Engineer: The target is an NlpC/P60 domain-containing protein from Caudoviricetes.

Target sequence: MLSTFSNPLTSRQRAQIRGYAEAAFPSEACGFVLTDGAVVECANTSTVPDQFVISAADTAKYLDDAVASWHSHDDYAALSFADVNASKALNLPYAVWNCASTEIFYYDPRQSAGLLNRPWMYGGYDCYAAVRDWYFQQMGIEMGDYERLYEGEWKQRGFTHFETNFAKEGFVQIPKTAPLERGDVLLFRIRNQYTCNHVAVVENPDANQIYQHLFDRLSGVMPYSGYFRDNTYMVVRREG

Starting nanobody, numbered sequentially along the chain: EVQLVESGGGLVQAGGSLRLSCVASGITYSLDFVAWYRQPPGNERDWVATIWSGETDYADSVKGRFTVSRDNAKNTLYLQMNSLEPEDTATYYCWDYDENIWGQGTLVTVSS

Predicted complex (target, then binder):
């Protein structure tokens, strides 16, 4: 049974972040959520519009006690690729208040984050991360994280070097006509492209179900039929 | 409760045309990733055409003859089928990705 992604912030914490974001608008607000549940605001020392910088002094003061970093965006729905990379580098969840949508988005860079209903975040919660984290949670296998390539062009040029990356993780190609097994990975060329730009994992072969994270969608389980069956160019299976 | 209902099927002579409709009810979002499928008698359901974020795609067997479109104000997906062939005889279904639901189908019969 797959776990459901959830934003762990309480309603009170979300309201505090919203209050700080609204008071700073149109500038970005930022800060930390601490282990005791406190939401702290830090001065945004950025000299660049639509960015945030937390000082070294505030980072030193709060980071060891932080369970998340938070900031606000004026015009964008979710974490940027830069936000995702910063969260990964710190191994620290990020929360973003989006002033335009009036929503808060949450990204946990750890592989234990819930698998169902993840919001799409290029480089963070995406098709590869879904398969990687599924393997961690369902099989106890820790797969590597690989650089995402071609931001802005990945649908046409490919998302990452999937064939090479899965080979490094112990997967080998199997015939597309072979019976599927739980844990088989499906490599797709969506929108009639020549390069692999999407992947999914077989969740329940008897029910013909796959787990995937399609771009601009919540992650989830769906039938392996129709469009995705027709656009599968390779199936790989892990030996081990 | 979301439902998809197809209509517009019927009997048509080879070389003729039909326009199928699929009306979505009970949805709280715009149709974004939707498709037409067909099931020929005694066969598996085959993909026909897709609209996904405004981009269209077609199975090779129908390219140039079928056009998929949608009207989001009416929550309706269309399939314009021209130059119909007996091999196009099938029950036609619409599918919505976001609810993972199918319509009940509409029968198209193409006579020679």
């Amino acid at each position: 049974m797959l776990s459901t992604f959830s934003n762990p912030l309480t309603s009170r914490q979300r309201a505090q972040i919203r209050g700080y974001a609204e008071a700073a608008f149109p500038s970005e607000a930022c800060g930390f959520v601490l282990t005791d549940g406190a939401v702290v605001e830090c001065a945004n020392t950025s000299t660049v519009p639509d960015q945030f910088v937390i000082s070294a002094a505030d980072t030193a003061k709060y980071l060891d006690d932080a369970v998340a970093s938070w900031h606000s965006h004026d015009d964008y729905a979710a974490l940027s690729f830069a936000d995702v990379n910063a969260s990964k580098a710190l191994n620290l969840p990020y929360a973003v208040w989006n002033c335009a949508s009036t929503e808060i988005f949450y990204y946990d860079p750890r592989q234990s984050a819930g698998l169902l209903n993840r919001p799409w975040m290029y480089g963070g919660y995406d098709c590869y991360a879904a398969v990687r984290d599924w393997y961690f949670q369902q099989m106890g296998i820790e797969m590597g994280d690989y650089e995402r390539l071609y931001e802005g062009e990945w649908k046409q040029r490919g998302f990452t070097h999937f064939e090479t990356n899965f080979a490094k993780e112990g997967f080998v190609q199997i015939p597309k006509t072979a019976p599927l097994e739980r844990g088989d990975v499906l490599l797709f060329r969506i929108r009639n492209q020549y390069t692999c730009n999407h992947v999914a994992v077989v969740e329940n072969p008897d029910a013909n179900q796959i787990y995937q994270h399609l771009f601009d969608r919540l992650s989830g389980v769906m039938p392996y039929s129709g469009y995705f069956r027709d656009n599968t160019y390779m199936v790989v299976r892990r030996e081990g | 409760e979301v439902q998809l209902v197809e209509s517009g099927g019927g009997l048509v002579q080879a070389g003729g045309s039909l326009r199928l409709s699929c009306v979505a009810s009970g949805i709280t979002y715009s149709l974004d990733f939707v498709a037409w499928y067909r099931q020929p008698p005694g066969n598996e359901r085959d993909w026909v055409a897709t609209i996904w974020s405004g981009e269209t795609d077609y199975a090779d067997s129908v390219k140039g003859r079928f056009t998929v479109s949608r009207d989001n104000a009416k929550n309706t997906l269309y399939l314009q089928m021209n130059s119909l062939e007996p091999e196009d005889t099938a029950t036609y279904y619409c599918w919505d990705y976001d609810e993972n639901i199918w319509g009940q189908g509409t029968l198209v019969t193409v006579s020679s």

Analyst: Every structure and outcome here comes from computer prediction, with nothing measured in a lab.

Engineer: The first trial is S53→A, in the binder's CDR2. What does the serine touch?

Analyst: That is unknown, because the starting design has no reliable placement on the target. The variant scores below it and is equally unplaced, so contacts can't explain the cost of losing the hydroxyl.

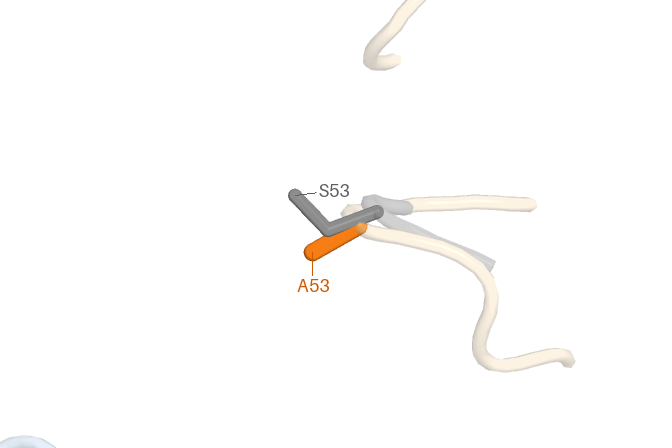
S53→A, with no target residue near enough to draw; close-ups show old side chains in gray, new ones in orange and target residues in blue. Here and below, any dashes link polar atoms that lie close in one sampled model; the description keeps to bonds found in a majority of the models.

Engineer: What about F33→Y + T50→L, in CDR1 and CDR2?

Analyst: Neither old residue has a known partner. The pair scores below the start, which stays the working design. One replacement adds a hydroxyl and the other trades one for greasy bulk, but their effects can't be separated here.

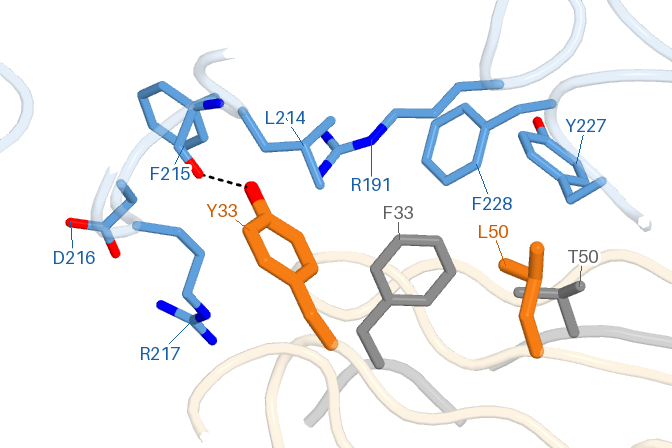
F33→Y + T50→L, with target residues including L214, R217, Y227 and F228.

Engineer: And F33→Y alone?

Analyst: This also comes in below the working design, still without a dependable position. The added hydroxyl is enough to lower the score, perhaps because this spot suits a nonpolar ring.

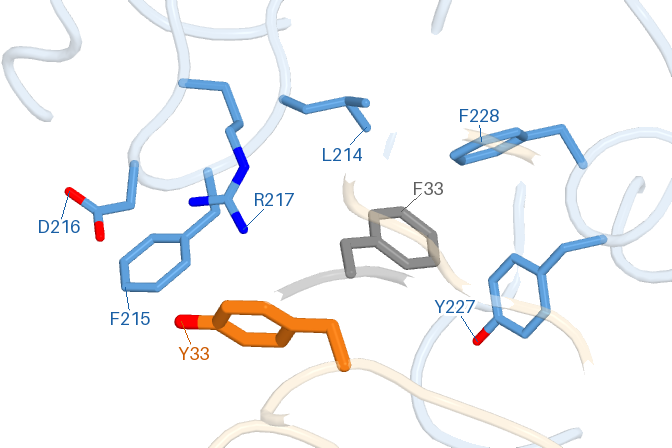
F33→Y, with target residues including L214, R217, Y227 and F228.

Engineer: What does S53→D do?

Analyst: It puts a negative charge in place of the serine and scores below the working design. No contacts can be assigned, though serine now outranks both alanine and aspartate, hinting that a small, neutral, polar side chain fits.

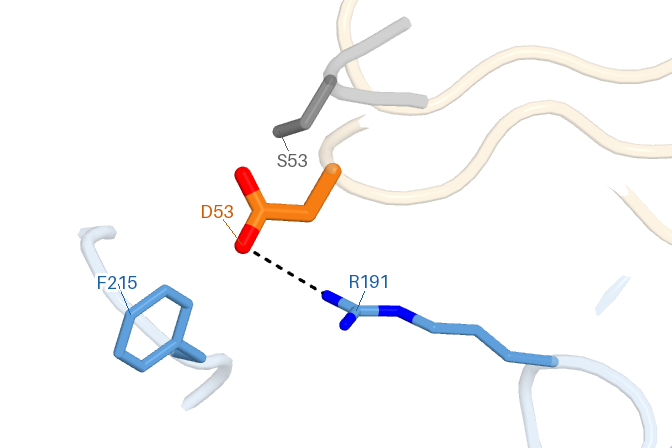
S53→D, with target R191 and F215.

Engineer: How does Y97→R fare, in CDR3?

Analyst: The tyrosine's partners are unknown, and trading its ring for a flexible, positive side chain drops the score below the working design's. The complex is too uncertain to show why.

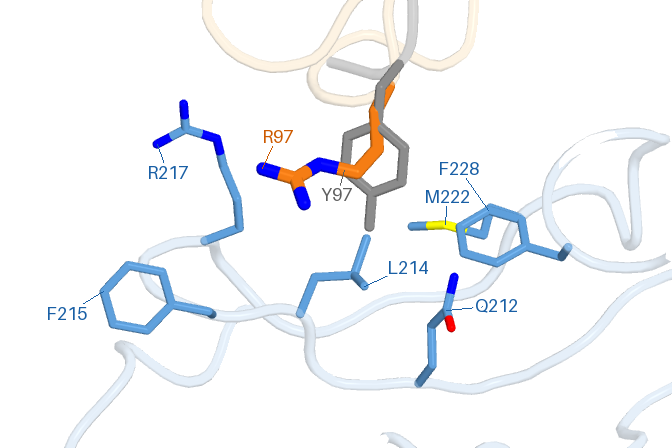
Y97→R, with target residues including L214, R217, M222 and F228.

Engineer: Next is W52→G + E55→Q, both in CDR2.

Analyst: That removes a large ring and a negative charge, neither with established contacts. The variant scores below the working design and finds no settled position. Glycine could loosen the loop, but either replacement may be responsible.

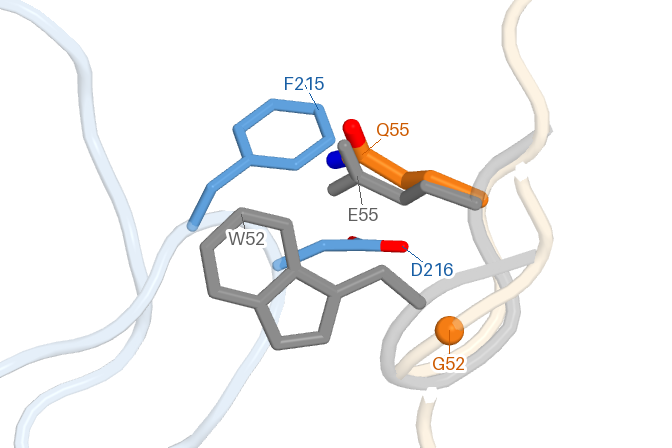
W52→G + E55→Q, with target F215 and D216.

Engineer: And W52→M + Y97→W?

Analyst: One ring becomes a flexible chain while the other grows. The result is again below the working design, with no trustworthy contacts to apportion the loss.

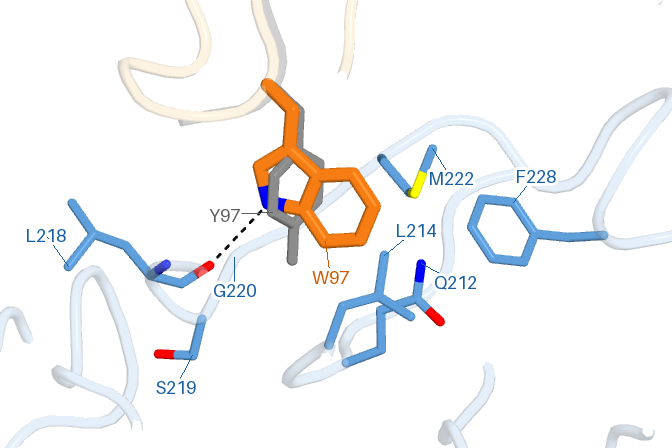
W52→M + Y97→W, with Y97→W shown beside target residues including L214, M222 and F228.

Engineer: What happens with F33→S + N100→S?

Analyst: These shrink a CDR1 ring and a CDR3 amide, both without known partners. Together they score below the working design. Losing hydrophobic surface at 33 is a possible cause, but nothing isolates it.

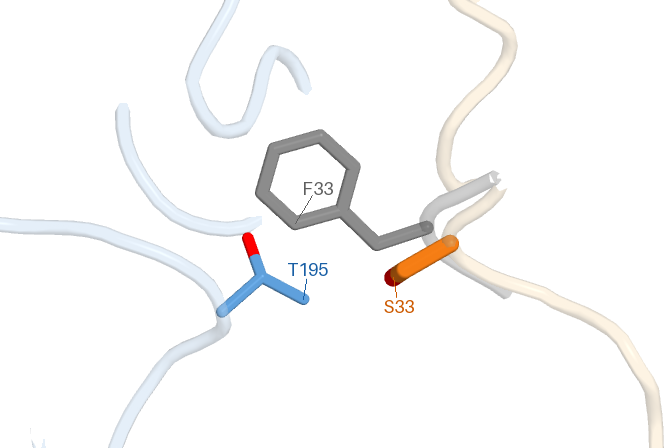
F33→S + N100→S, with F33→S shown beside target T195.

Engineer: Then there is W52→Y + D57→W.

Analyst: In CDR2, one ring shrinks and an acid becomes a large aromatic. The score is about level with the working design, which is kept. With the placement still unresolved, both replacements could be neutral, or they could cancel.

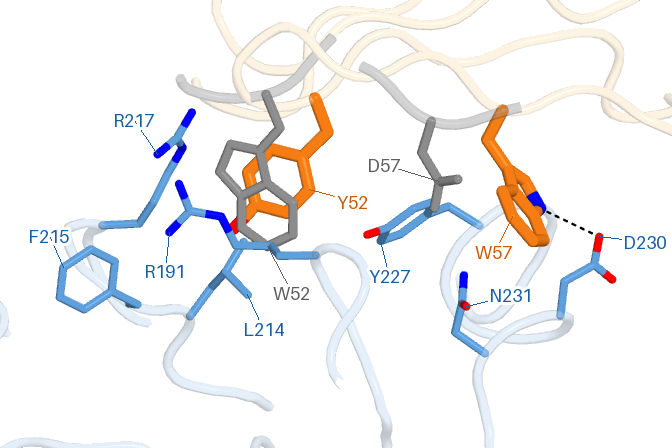
W52→Y + D57→W, with target residues including R191, L214, F215 and Y227.

Engineer: How about W52→F?

Analyst: Phenylalanine keeps a ring but lacks tryptophan's hydrogen-bond donor. It lands below the working design, and the uncertain structure can't say whether size or polarity matters.

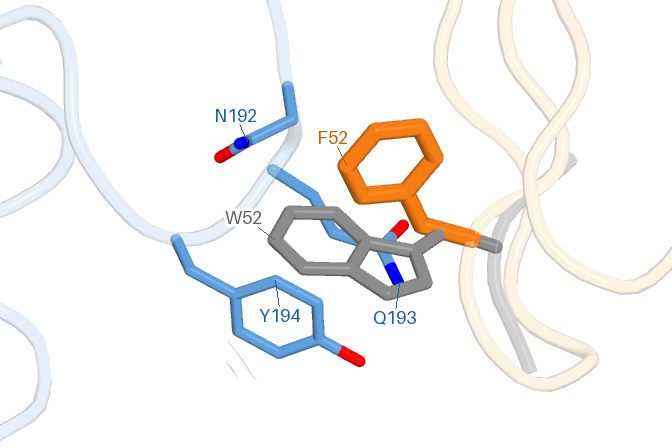
W52→F, with target N192, Q193 and Y194.

Engineer: What comes of E99→K + N100→D, in CDR3?

Analyst: Neither old residue has an identifiable partner. The pair scores above the start and becomes the working design, now with a credible position on the target. Binder D100 lies against target P223, while binder K99 holds no consistent contact. That hardly explains the gain. The rearranged charges may favor a useful loop shape, but neither replacement can be credited alone.

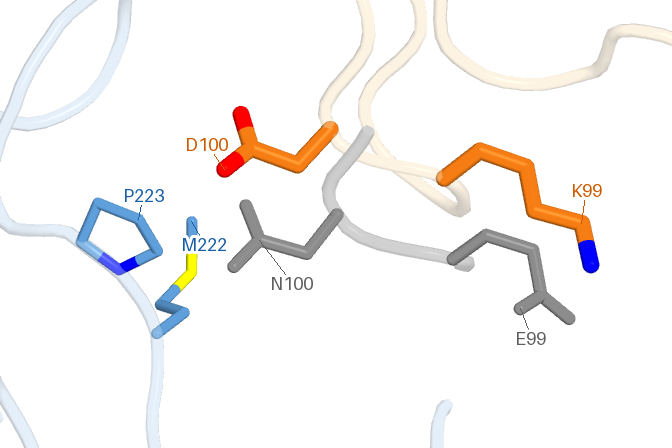
E99→K + N100→D, with target M222 and P223.

Engineer: On that design, what does D32→Y + D98→R do?

Analyst: Binder D32 in CDR1 and D98 in CDR3 both form salt bridges with target R217, and D98 also rests against it. The variant scores far below the working design and loses its defined placement. The likely reason is that R217 loses both acidic partners and meets another positive charge, although the two replacements aren't tested separately.

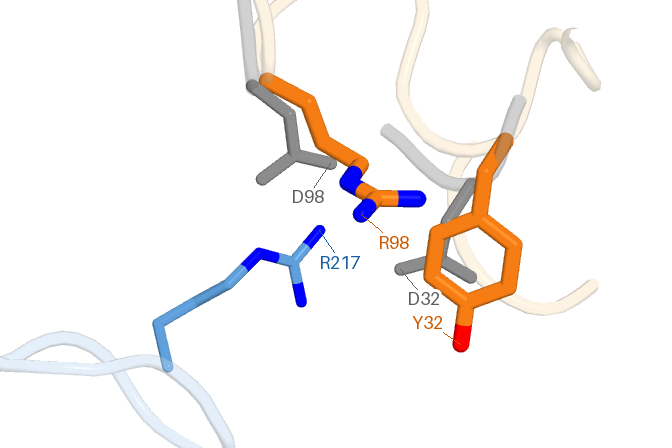
D32→Y + D98→R, with target R217.

Engineer: And V34→A, at the end of CDR1?

Analyst: The valine makes no lasting contact with the target. Even so, alanine scores below the working design, and the placement becomes unreliable. This position usually faces a nanobody's core, so a smaller side chain may leave the loop less well supported.

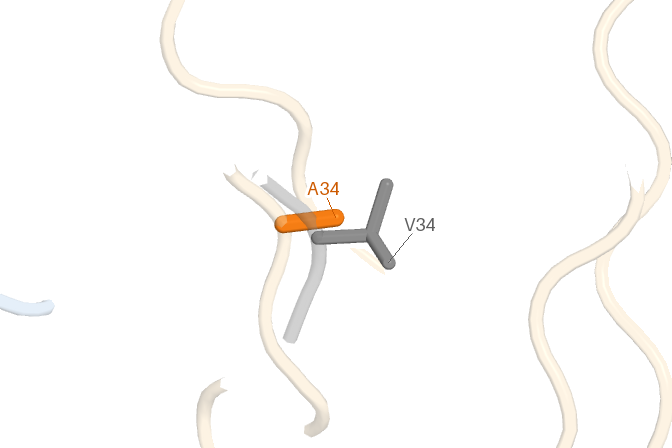
V34→A, with no target residue near enough to draw.

Engineer: What about S30→R, also in CDR1?

Analyst: The serine has no regular target partner either. Arginine scores far above the working design and takes over that role, keeping K99 and D100. It forms a salt bridge with target D74, and the binder shifts. Binder Y29 now meets target C99 and A100, and framework residue W47 meets target N231, while binder F33 leaves target L214. The long, positive side chain plausibly reaches an acid that serine couldn't, though the gain may owe as much to the repositioning.

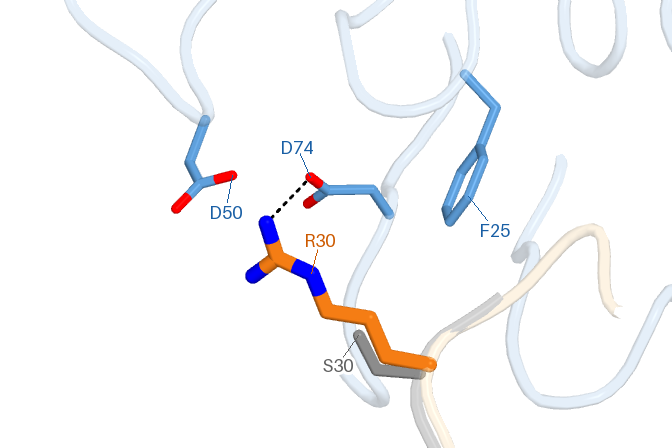
S30→R, with target F25, D50 and D74.

Engineer: How does Y29→F + D32→F turn out?

Analyst: Binder Y29 sits against target C99 and A100, and binder D32 has its salt bridge with target R217. With two phenylalanines, the score falls far below the working design's.

F29 keeps only target A100, and F32 touches target D75 and R217 but cannot pair charges with either. Binder K99 gains contact with target S101, including a hydrogen bond to its backbone. However, binder R30 loses target D74, W52 loses target Y227, and E55 loses target N192. Both trials that remove D32 fare badly, which suggests its charge matters, though each includes a second replacement.

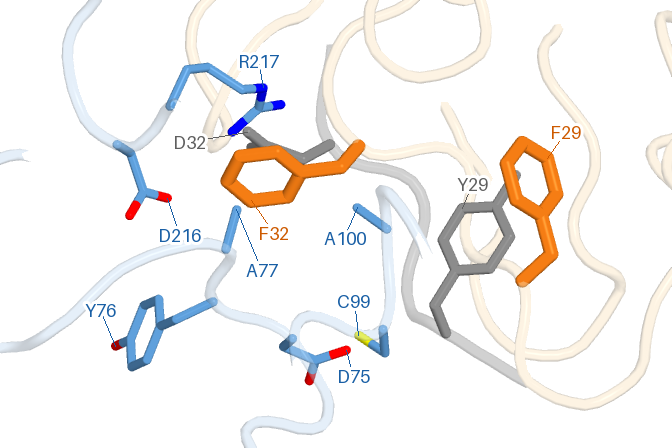
Y29→F + D32→F, with target residues including D75, C99, A100 and R217.

Engineer: What does W52→Y do by itself on the working design?

Analyst: The tryptophan lies against target I190, R191, L214 and Y227, and its backbone hydrogen-bonds to R191. Tyrosine scores above it and is carried forward.

Y52 gives up Y227, keeps the other contacts and adds a hydrogen bond to the backbone of target F215, which binder S53 now also touches. Tyrosine probably fits because its ring covers the hydrophobic residues while its hydroxyl reaches a polar backbone group. Phenylalanine lacks that hydroxyl, though its trial, like the level result for W52→Y + D57→W, comes from the unsettled starting design. Meanwhile, binder Y29 loses its contacts and R30 loses its bridge to target D74, so that bridge seems dispensable here.

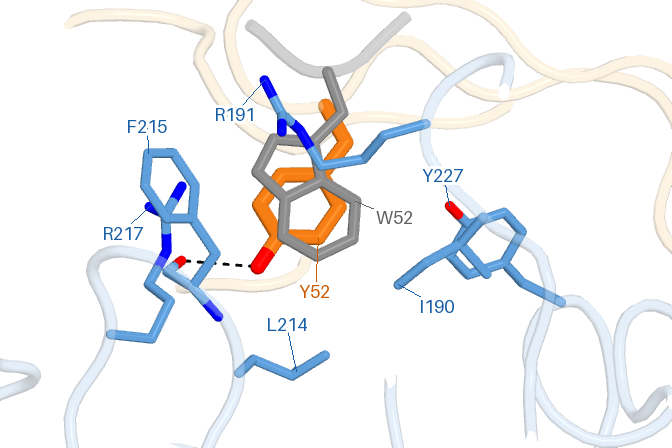
W52→Y, with target residues including I190, R191, L214, F215 and Y227.

Engineer: Which design is best overall?

Analyst: The one carrying S30→R + W52→Y + E99→K + N100→D. It scores far above the start, and its interface is predicted with confidence.

Its sequence is: EVQLVESGGGLVQAGGSLRLSCVASGITYRLDFVAWYRQPPGNERDWVATIYSGETDYADSVKGRFTVSRDNAKNTLYLQMNSLEPEDTATYYCWDYDKDIWGQGTLVTVSS

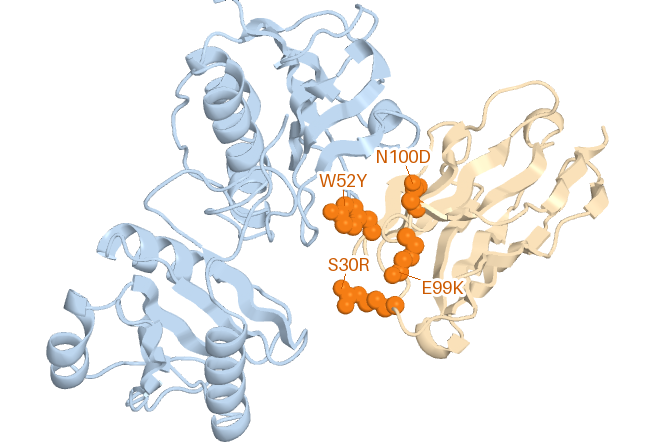
The whole final complex, with the target in pale blue, the binder in pale orange and side chains that differ from the start as orange spheres.

Engineer: So what does this target want from a binder?

Analyst: The predictions favor acids at binder positions 32 and 98, flanking target R217, with aromatic rings alongside. Binder F33 contacts target R217, Y227 and F228, and binder Y97 covers target L214, R217, M222 and F228. The framework contributes too: Y37 touches target G226 and hydrogen-bonds to the backbone of Y227, while W47 spans target G226, Y227, D230 and N231.

In CDR2, they favor tyrosine at 52, with its ring against target I190, R191 and L214 and a hydrogen bond to the backbone of F215. Small polar residues sit nearby, with T50 against target Y227 and S53 bonding through its backbone to target R191. Binder E55 also touches R191, and D57 hydrogen-bonds to target Y227 and the backbones of R191 and N192.

Binder R30 and the K99 and D100 pair are worth keeping for their predicted gains, although the final contacts don't explain them. The predictions argue against trading the acids beside target R217 for aromatic or positive residues, and against shrinking binder V34. More tentatively, since the evidence comes from unsettled complexes, avoid tyrosine at 33, alanine or aspartate at 53, phenylalanine at 52 and arginine at 97.